# Redesigning an antibody Fv against bacterial ribosomal protein uL18, one trial at a time

The target is the large ribosomal subunit protein uL18 from Bacteria.

Target sequence: MAQNVRKRRWLRRKKKTAKKLRASERTRLVVYRSSKHMYAQLVDSASGRTITSLSTRSPSIRAGLKSTKDVTAARRVGEAIAQLALERDIREVDFNRNGFVFTGRVQAVADGAREGGLRF

Starting design, an antibody Fv with heavy and light variable domains: VH: QVQLVQSGAEVKKPGASVKVSCRASGYTFTQQFMSWVRQAPGQGLEWMGWIYPKFDFDDYSQKLQGRVTMTTDTSTNTVYMELRTLQSDDTAVYYCARLLNDVTGSNYDLSLDVWGQGTTVTVSS VL: DVVMTQSPLSLPVTLGQPASISCRSSQSLVNDYGYNNLNWFQQGPGQSPRRLIYKASNRASGVPDRFSGSGSGTDFTLKISRVEAEDVGVYYCMQGLQYPLTFGGGTKVEIK

Predicted complex (target, then binder):
């Protein structure tokens, strides 16, 4: 009983440490939220360069949307950025909520990106 | 050495607008956020919002939404903050401050590492 | 919004003696990577704020080593090991975990 609890605690700590190390190596999926729009950016963590970005300001994202500031629009941003990542052979990202509370539109971007095939 | 240099003091009447400038030097202007913070006489610090010159992204505190607009001029590395429909309780020192938002590191940590000298805006009838 | 509470509001100190300022947040300031997003600023009389501490315990460039920050989660402390005359002013904590950025109410340090 006690040995199993101690082993499980040790394994959880080991996974957490490995996740932090891998996060420093992975592409960042960075979000930005404004009152009118939702933005997403893929950043190469080693160089700091923007790989690509898109937002609800893009015509391809806005097409058929009633609003650019709701969760439906944010989800479409997540799905689209995931497609752009997969086209570049990027399957794992570190989701960076960038100081925005992880609810509503920010969470919808994350949900859309996962549905689009990104792991994080 | 990073520097933020602001425009001079302003005296305005209620209902007017004010536009304060903040010129940045010593870093790549488009790679960092700029924030504005104000301080009414004898009071603490109040965060107003941010602008990100790289993508022309901006947002504002809920209290000021609709009255404040921030813009940039990347040719002069300058941020402008315009506050409209001024009232007497808008009397304050207005600071620009570089908002660090390091999206390339292993963490994110929002910090205001360099501050301008402040611009006193007085709203009186 | 994250509420930041500082104590004391006023801190008279004797030159050369230590000083300690407390800051409490309404929620944990630990981010997804395990870092505490707490900043300390110093504002001298008639001056703009200056960053002293970031990530709860890291001194900003050019800040004397008599300043130190500690704490985690919701409870944070700024210490001045030996107060000098130039240390007078108002000290603010600020959380950098999430928007809106919010400040403590300030602690005025003065020489008695």

All structures and binding effects described here come from computation, not from the bench, and are predictions rather than experimental findings. Residues are numbered sequentially along each chain.

## Trial 1: heavy phenylalanine 55 to threonine, heavy phenylalanine 57 to valine

Can two aromatic residues in CDR-H2 give way to smaller side chains?

Result: the pair is far inferior by the score, and the baseline stays. Phe55 packs against the target's Gln41, Thr50 and Ser53, while Phe57 packs against its Tyr32 and Tyr39. With both swaps, the model finds no placement it trusts, so there are no new contacts to read. Threonine's smaller, more polar side chain may suit position 55 poorly, but the trial cannot separate the two swaps.

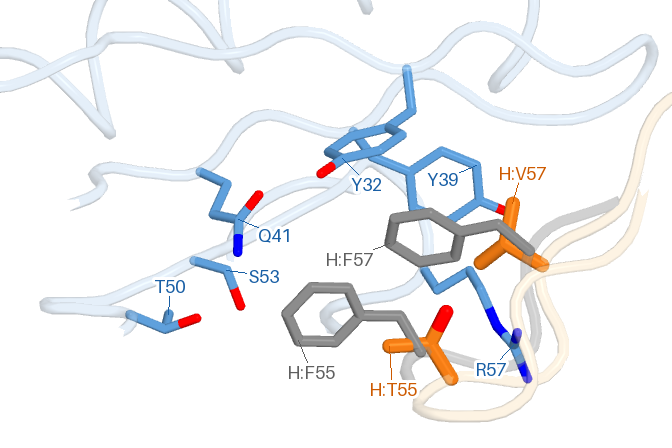
Heavy phenylalanine 55 to threonine and phenylalanine 57 to valine, with old side chains gray, new ones orange and target residues, including Tyr32, Tyr39, Gln41 and Thr50, blue. Dashes in these pictures mark polar contacts in a single prediction; the text follows the consensus of the predictions, so the two can differ.

## Trial 2: heavy aspartate 58 to arginine, heavy serine 106 to alanine

What happens when a CDR-H2 acid becomes a base, and a CDR-H3 serine loses its hydroxyl?

Result: predicted binding is far weaker, and neither swap is kept. In the baseline both residues sit at the margin, Asp58 near target Ser34 and Ser106 near target Arg28. The variant has no reliable modelled position. Arginine brings positive charge to a target already rich in lysine and arginine, a possible reason, though alanine 106 could contribute.

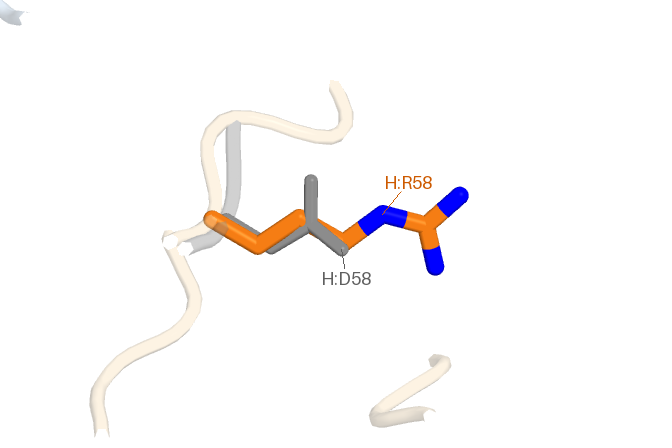
Heavy aspartate 58 to arginine, with no target residue close enough to be drawn.

## Trial 3: heavy aspartate 59 to asparagine, heavy serine 106 to alanine

Does CDR-H2 position 59 need a charge, or will a neutral side chain of similar size serve, here alongside alanine at 106?

Result: the calculation strongly disfavors this pair, so the baseline is unchanged. Asp59 packs on target Ser34, and its side chain hydrogen-bonds to the backbone of Ser35. The model cannot place the variant confidently. Losing the negative charge may matter, but alanine 106 came along too, and neither swap is isolated.

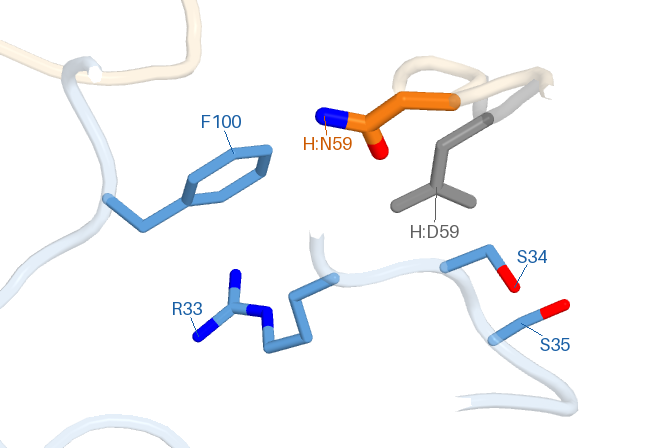
Heavy aspartate 59 to asparagine, near target Arg33, Ser34, Ser35 and Phe100.

## Trial 4: heavy phenylalanine 55 to histidine

Can a different ring, a more polar one, replace Phe55 in CDR-H2?

Result: the swap is predicted to be harmful, and phenylalanine remains. Phe55 rests on target Gln41, Thr50 and Ser53; histidine gets no dependable pose there. This is a single swap, so the drop belongs to position 55. Histidine's greater polarity is a likely reason.

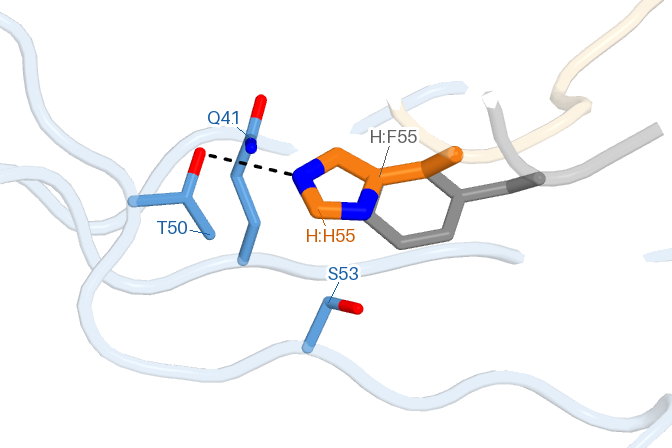
Heavy phenylalanine 55 to histidine, near target Gln41, Thr50 and Ser53.

## Trial 5: heavy phenylalanine 33 to methionine

Does CDR-H1 need an aromatic ring at position 33, or will a flexible, greasy chain do?

Result: methionine is superior by the score and joins the baseline. Phe33 packs on target Tyr32, whereas Met33 only grazes it. The contacts therefore do not explain the gain; if anything, they point the other way.

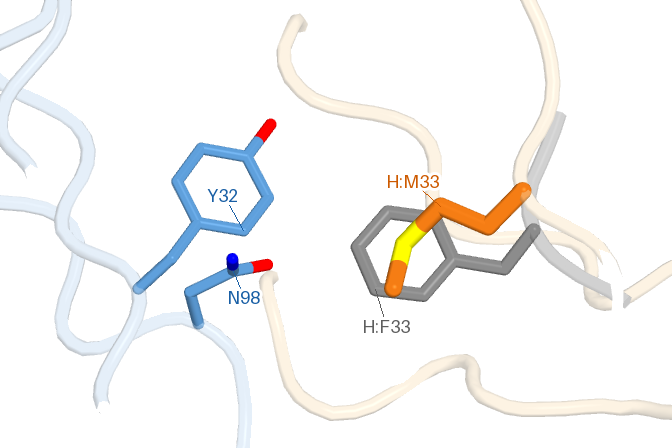
Heavy phenylalanine 33 to methionine, near target Tyr32 and Asn98.

## Trial 6: heavy phenylalanine 55 to leucine, heavy phenylalanine 57 to isoleucine

What if both CDR-H2 phenylalanines become aliphatic, staying greasy but losing their rings?

Result: predicted binding is stronger, and both swaps are carried forward. Leu55 now packs on target Tyr32 and Tyr39, and its backbone hydrogen-bonds to Tyr39 and Arg57. Ile57 keeps the contacts with Tyr32 and Tyr39 and adds Ser34. There are costs: Lys54 loses its hydrogen bond to Thr50, and Asp59 loses its bond to the Ser35 backbone. Compact, greasy side chains may fit better against the two target tyrosines, but the gain belongs to the pair.

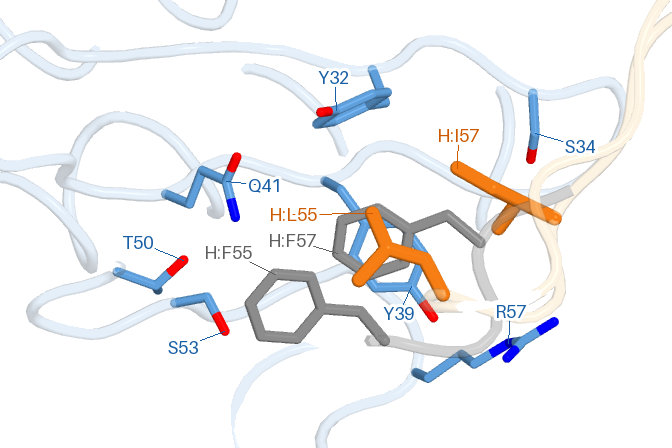
Heavy phenylalanine 55 to leucine and phenylalanine 57 to isoleucine, near target residues including Tyr32, Ser34, Tyr39 and Arg57.

## Trial 7: heavy tyrosine 52 to phenylalanine

How much does the hydroxyl of Tyr52 in CDR-H2 contribute?

Result: the swap is predicted to be harmless, scoring about level, and the baseline keeps tyrosine. Both side chains pack on target Tyr32. The hydroxyl makes no hydrogen bond to the target in this baseline, which fits the lack of change.

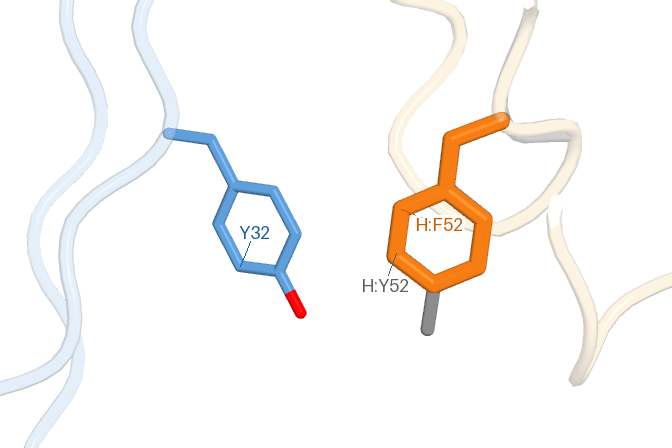
Heavy tyrosine 52 to phenylalanine, near target Tyr32.

## Trial 8: light leucine 97 to proline, light glutamine 98 to leucine

Can CDR-L3 accept a proline followed by a greasier neighbor?

Result: the pair is far inferior by the score and is dropped. Leu97 lies close to target Arg97 and Gly99 without firm contact, and Gln98 packs on target Val101. The variant's pose is too uncertain to interpret, and the old contacts do not reveal which swap does the damage.

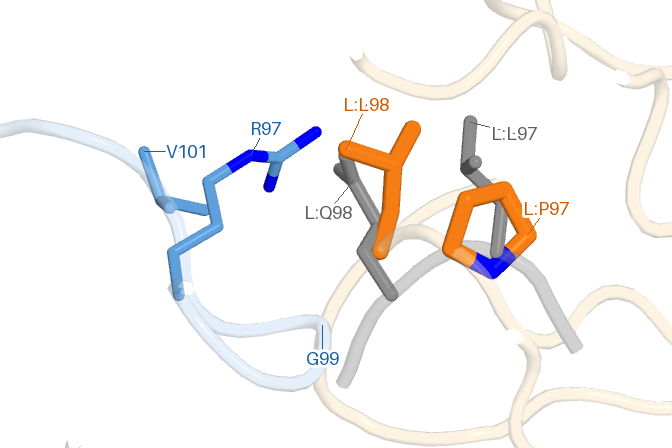
Light leucine 97 to proline and glutamine 98 to leucine, near target Arg97, Gly99 and Val101.

## Trial 9: heavy tryptophan 50 to valine, heavy serine 106 to glutamate

Can CDR-H2 spare its large tryptophan while CDR-H3 gains an acid?

Result: predicted binding is much weaker, and the baseline stands. Trp50 packs on target Arg33, Ser34 and Phe100. Valine is far smaller and has no ring, so it probably cannot cover that surface. Glu106 would sit near target Arg28, but the model gives no trustworthy pose, and its share of the result is unknown.

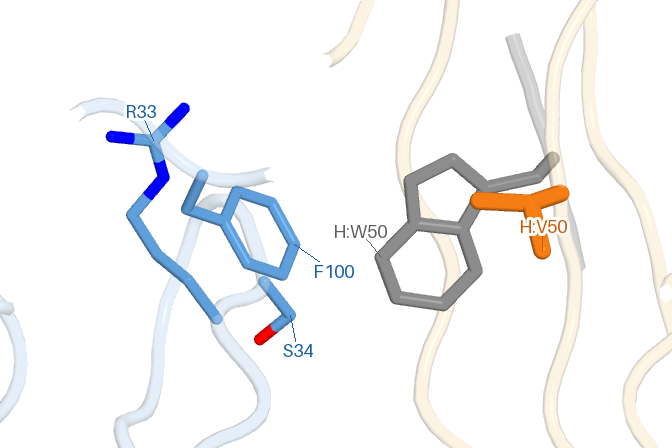
Heavy tryptophan 50 to valine, near target Arg33, Ser34 and Phe100.

## Trial 10: heavy tyrosine 52 to valine, light glutamine 98 to histidine

Do a trimmed CDR-H2 residue and a new ring in CDR-L3 work together?

Result: the calculation strongly disfavors the combination, and neither swap is adopted. Tyr52 packs on target Tyr32, and light Gln98 on target Val101. No variant pose is secure enough to show what replaces them, so the cause stays open.

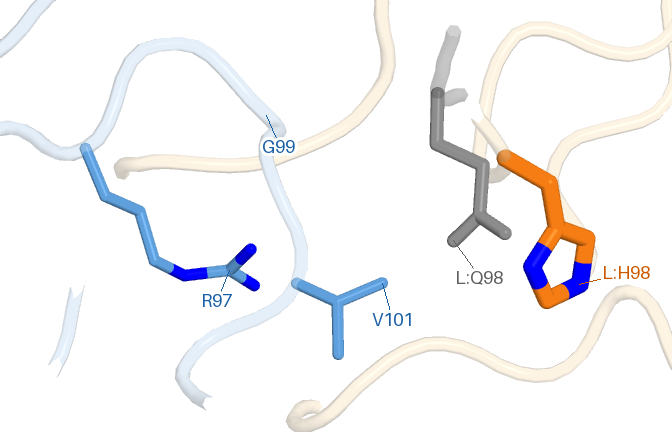
Light glutamine 98 to histidine, near target Arg97, Gly99 and Val101.

## Trial 11: heavy glycine 105 to leucine, light tyrosine 99 to arginine

Is there room for a side chain at Gly105 in CDR-H3, and for a charge at Tyr99 in CDR-L3?

Result: this pair is predicted to be very harmful, so the baseline holds. The backbone of Gly105 hydrogen-bonds to target Arg28. Light Tyr99 pairs backbone to backbone with target Gly99 and packs on Gly99 and Phe100. The variant cannot be placed with confidence. Arginine lacks the ring that meets Phe100, a plausible weakness, but leucine 105 may also be at fault.

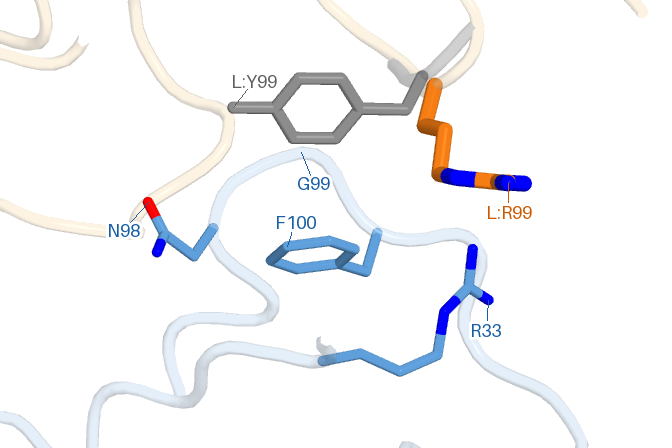
Light tyrosine 99 to arginine, near target Arg33, Asn98, Gly99 and Phe100.

## Trial 12: heavy aspartate 59 to asparagine, light tyrosine 33 to histidine

Does asparagine 59 fare differently when its partner is a swap in CDR-L1?

Result: the pair is far inferior by the score, and both original residues stay. In this baseline Asp59 packs on target Ser34 and Ser35, while light Tyr33 packs on and hydrogen-bonds to target Arg28. No convincing pose emerges for the variant. Loss of the acid near a basic target may again contribute, but asparagine 59 has still not been tested alone.

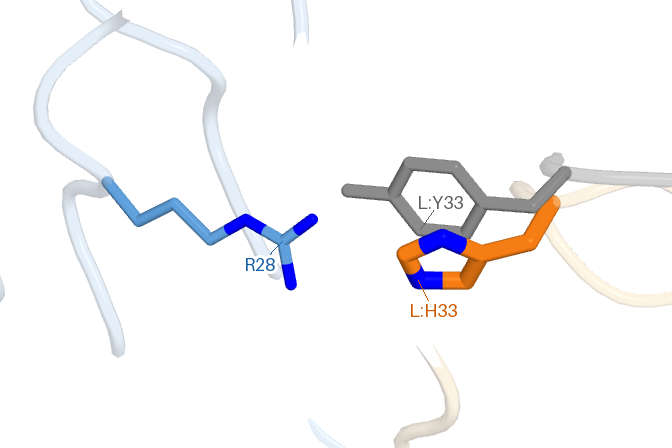
Light tyrosine 33 to histidine, near target Arg28.

## Trial 13: heavy aspartate 56 to glutamate, heavy asparagine 101 to tyrosine

Can CDR-H2 take a longer acid while CDR-H3 takes a much larger side chain?

Result: predicted binding is far weaker, and the swaps are not kept. Glu56 preserves the backbone hydrogen bond to target Arg57. Tyr101 packs on target Val30 and Asn98, but the hydrogen bond from Asn101 to Asn98 is gone. Elsewhere, Leu55 loses its packing on Tyr39, while Asp59 and Gln65 gain hydrogen bonds at Ser35. With contacts both won and lost, the size of the drop is not explained.

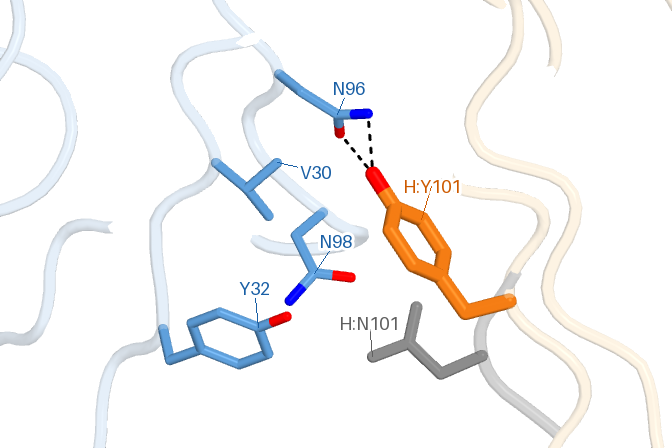
Heavy asparagine 101 to tyrosine, near target Val30, Tyr32, Asn96 and Asn98.

## Trial 14: heavy tryptophan 50 to leucine, heavy valine 103 to leucine

Will leucine do at position 50, with a slightly larger greasy residue at 103 in CDR-H3?

Result: the calculation disfavors the pair by a wide margin, and the baseline is untouched. Leu50 holds no steady target contact, where Trp50 packs on Arg33, Ser34 and Phe100. Leu103 keeps both the backbone hydrogen bond to target Arg28 and the packing on Val30. That points toward the lost tryptophan bulk, without proving it.

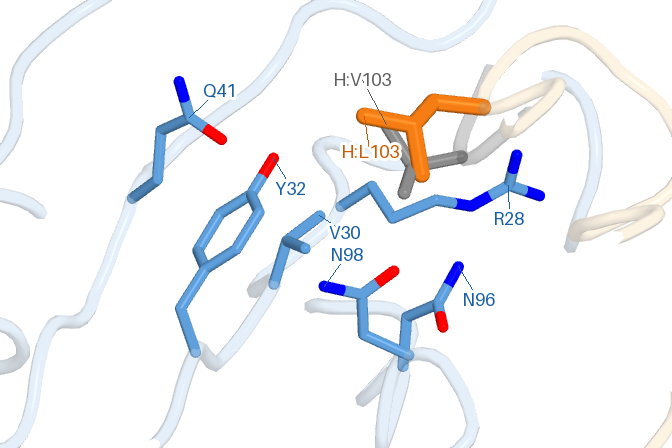
Heavy valine 103 to leucine, near target residues including Arg28, Val30, Tyr32 and Asn98.

## Trial 15: heavy isoleucine 57 to alanine, heavy aspartate 102 to glutamine

Can position 57 shrink further while an acid in CDR-H3 becomes neutral?

Result: the pair is favored by the calculation and becomes part of the baseline. Ala57 keeps only Tyr39 of the three target residues Ile57 touched. Gln102 comes near target Arg28 and Asn96, where Asp102 had no steady contact. Around them, Met33 and Trp50 now pack on target Tyr32, and Tyr52 hydrogen-bonds to Gln41. The smaller alanine may let its neighbors settle closer, but credit cannot be divided.

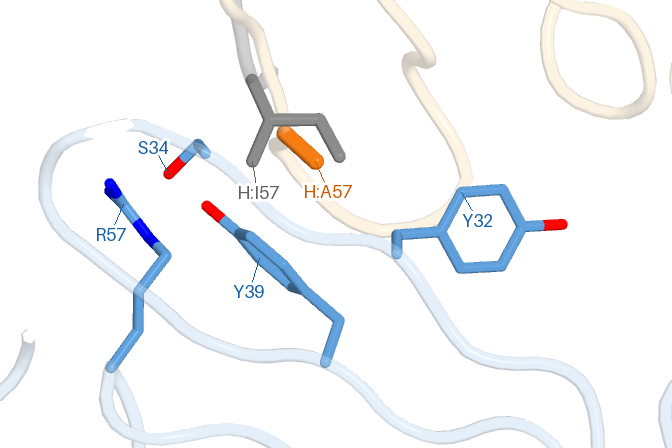
Heavy isoleucine 57 to alanine, near target Tyr32, Ser34, Tyr39 and Arg57.

## Trial 16: heavy tyrosine 52 to valine

Now that Tyr52 hydrogen-bonds to target Gln41, does replacing it alone matter?

Result: the score barely distinguishes the two, and the baseline retains tyrosine. Val52 still packs on target Tyr32 but gives up the bond to Gln41. Other losses, including the salt bridge from light Asp32 to target Arg97, sit beside gains such as Trp50 packing on Arg33. These may roughly cancel.

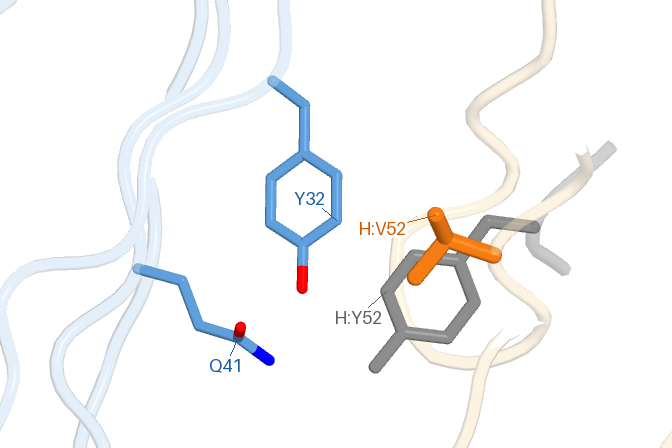
Heavy tyrosine 52 to valine, near target Tyr32 and Gln41.

## Trial 17: light tyrosine 33 to lysine, light tyrosine 99 to leucine

Can the light chain replace two tyrosines, one in CDR-L1 and one in CDR-L3?

Result: the pair is predicted to be severely harmful, and both tyrosines remain. Tyr33 packs on target Lys19, Lys20, Ala23 and Asp94, and hydrogen-bonds to Asp94; Lys33 merely approaches Asp94. Leu99 keeps the backbone pairing with Gly99 and the packing on Phe100. The pose also shifts, and light Asp32 loses its salt bridge to Arg97. Positive lysine beside target lysines is a likely problem, though the swaps were made together.

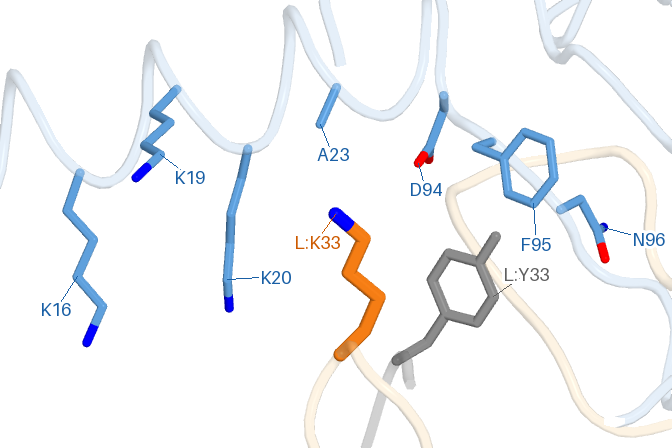
Light tyrosine 33 to lysine, near target residues including Lys16, Lys19, Lys20 and Asp94.

## The final design

The best design is the baseline left after trial 15. It differs from the start at four heavy-chain positions: methionine 33, leucine 55, alanine 57 and glutamine 102. By the score it is far superior to the starting design.

Final design, heavy and light variable domains: VH: QVQLVQSGAEVKKPGASVKVSCRASGYTFTQQMMSWVRQAPGQGLEWMGWIYPKLDADDYSQKLQGRVTMTTDTSTNTVYMELRTLQSDDTAVYYCARLLNQVTGSNYDLSLDVWGQGTTVTVSS VL: DVVMTQSPLSLPVTLGQPASISCRSSQSLVNDYGYNNLNWFQQGPGQSPRRLIYKASNRASGVPDRFSGSGSGTDFTLKISRVEAEDVGVYYCMQGLQYPLTFGGGTKVEIK

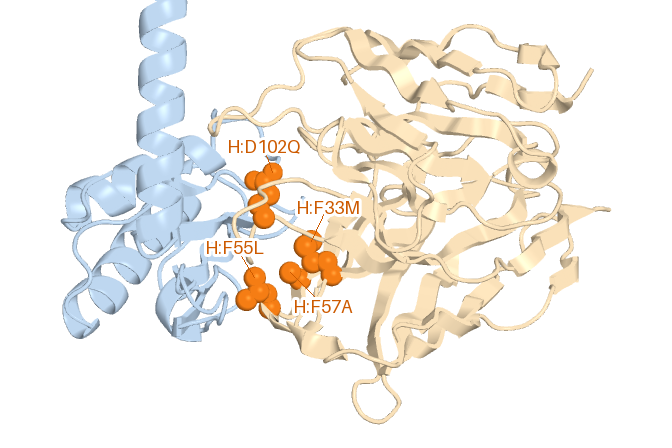
The whole final complex, with the target pale blue, the binder pale orange and the side chains that differ from the start as orange spheres.

## What this target wants from a binder

The predictions favor a greasy CDR-H2 against target Tyr32 and Tyr39. Heavy position 55 is the clearest case: leucine does well within its pair, histidine alone does worse, and threonine fails in a pair. Position 57 accepts isoleucine and then alanine, each in a favored pair. At 33, methionine beats phenylalanine, for reasons the contacts do not show.

Keep tryptophan at heavy 50, where it meets Phe100; valine and leucine both appear in failing pairs. Position 52 is forgiving, since phenylalanine and valine each score about level alone.

The target's basic surface appears to suit acids. In the final model, heavy Asp56 and light Asp32 form salt bridges with Arg57 and Arg97, and heavy Asp59 hydrogen-bonds to Ser35. Asparagine at 59 fails twice, though never alone. On the light chain, tyrosines 33 and 99 look worth keeping, as every replacement sits in a failing pair.

Be wary of adding positive charge: arginine at heavy 58 or light 99, and lysine at light 33, all belong to pairs that score far worse. Single swaps would be needed to settle how much each one matters.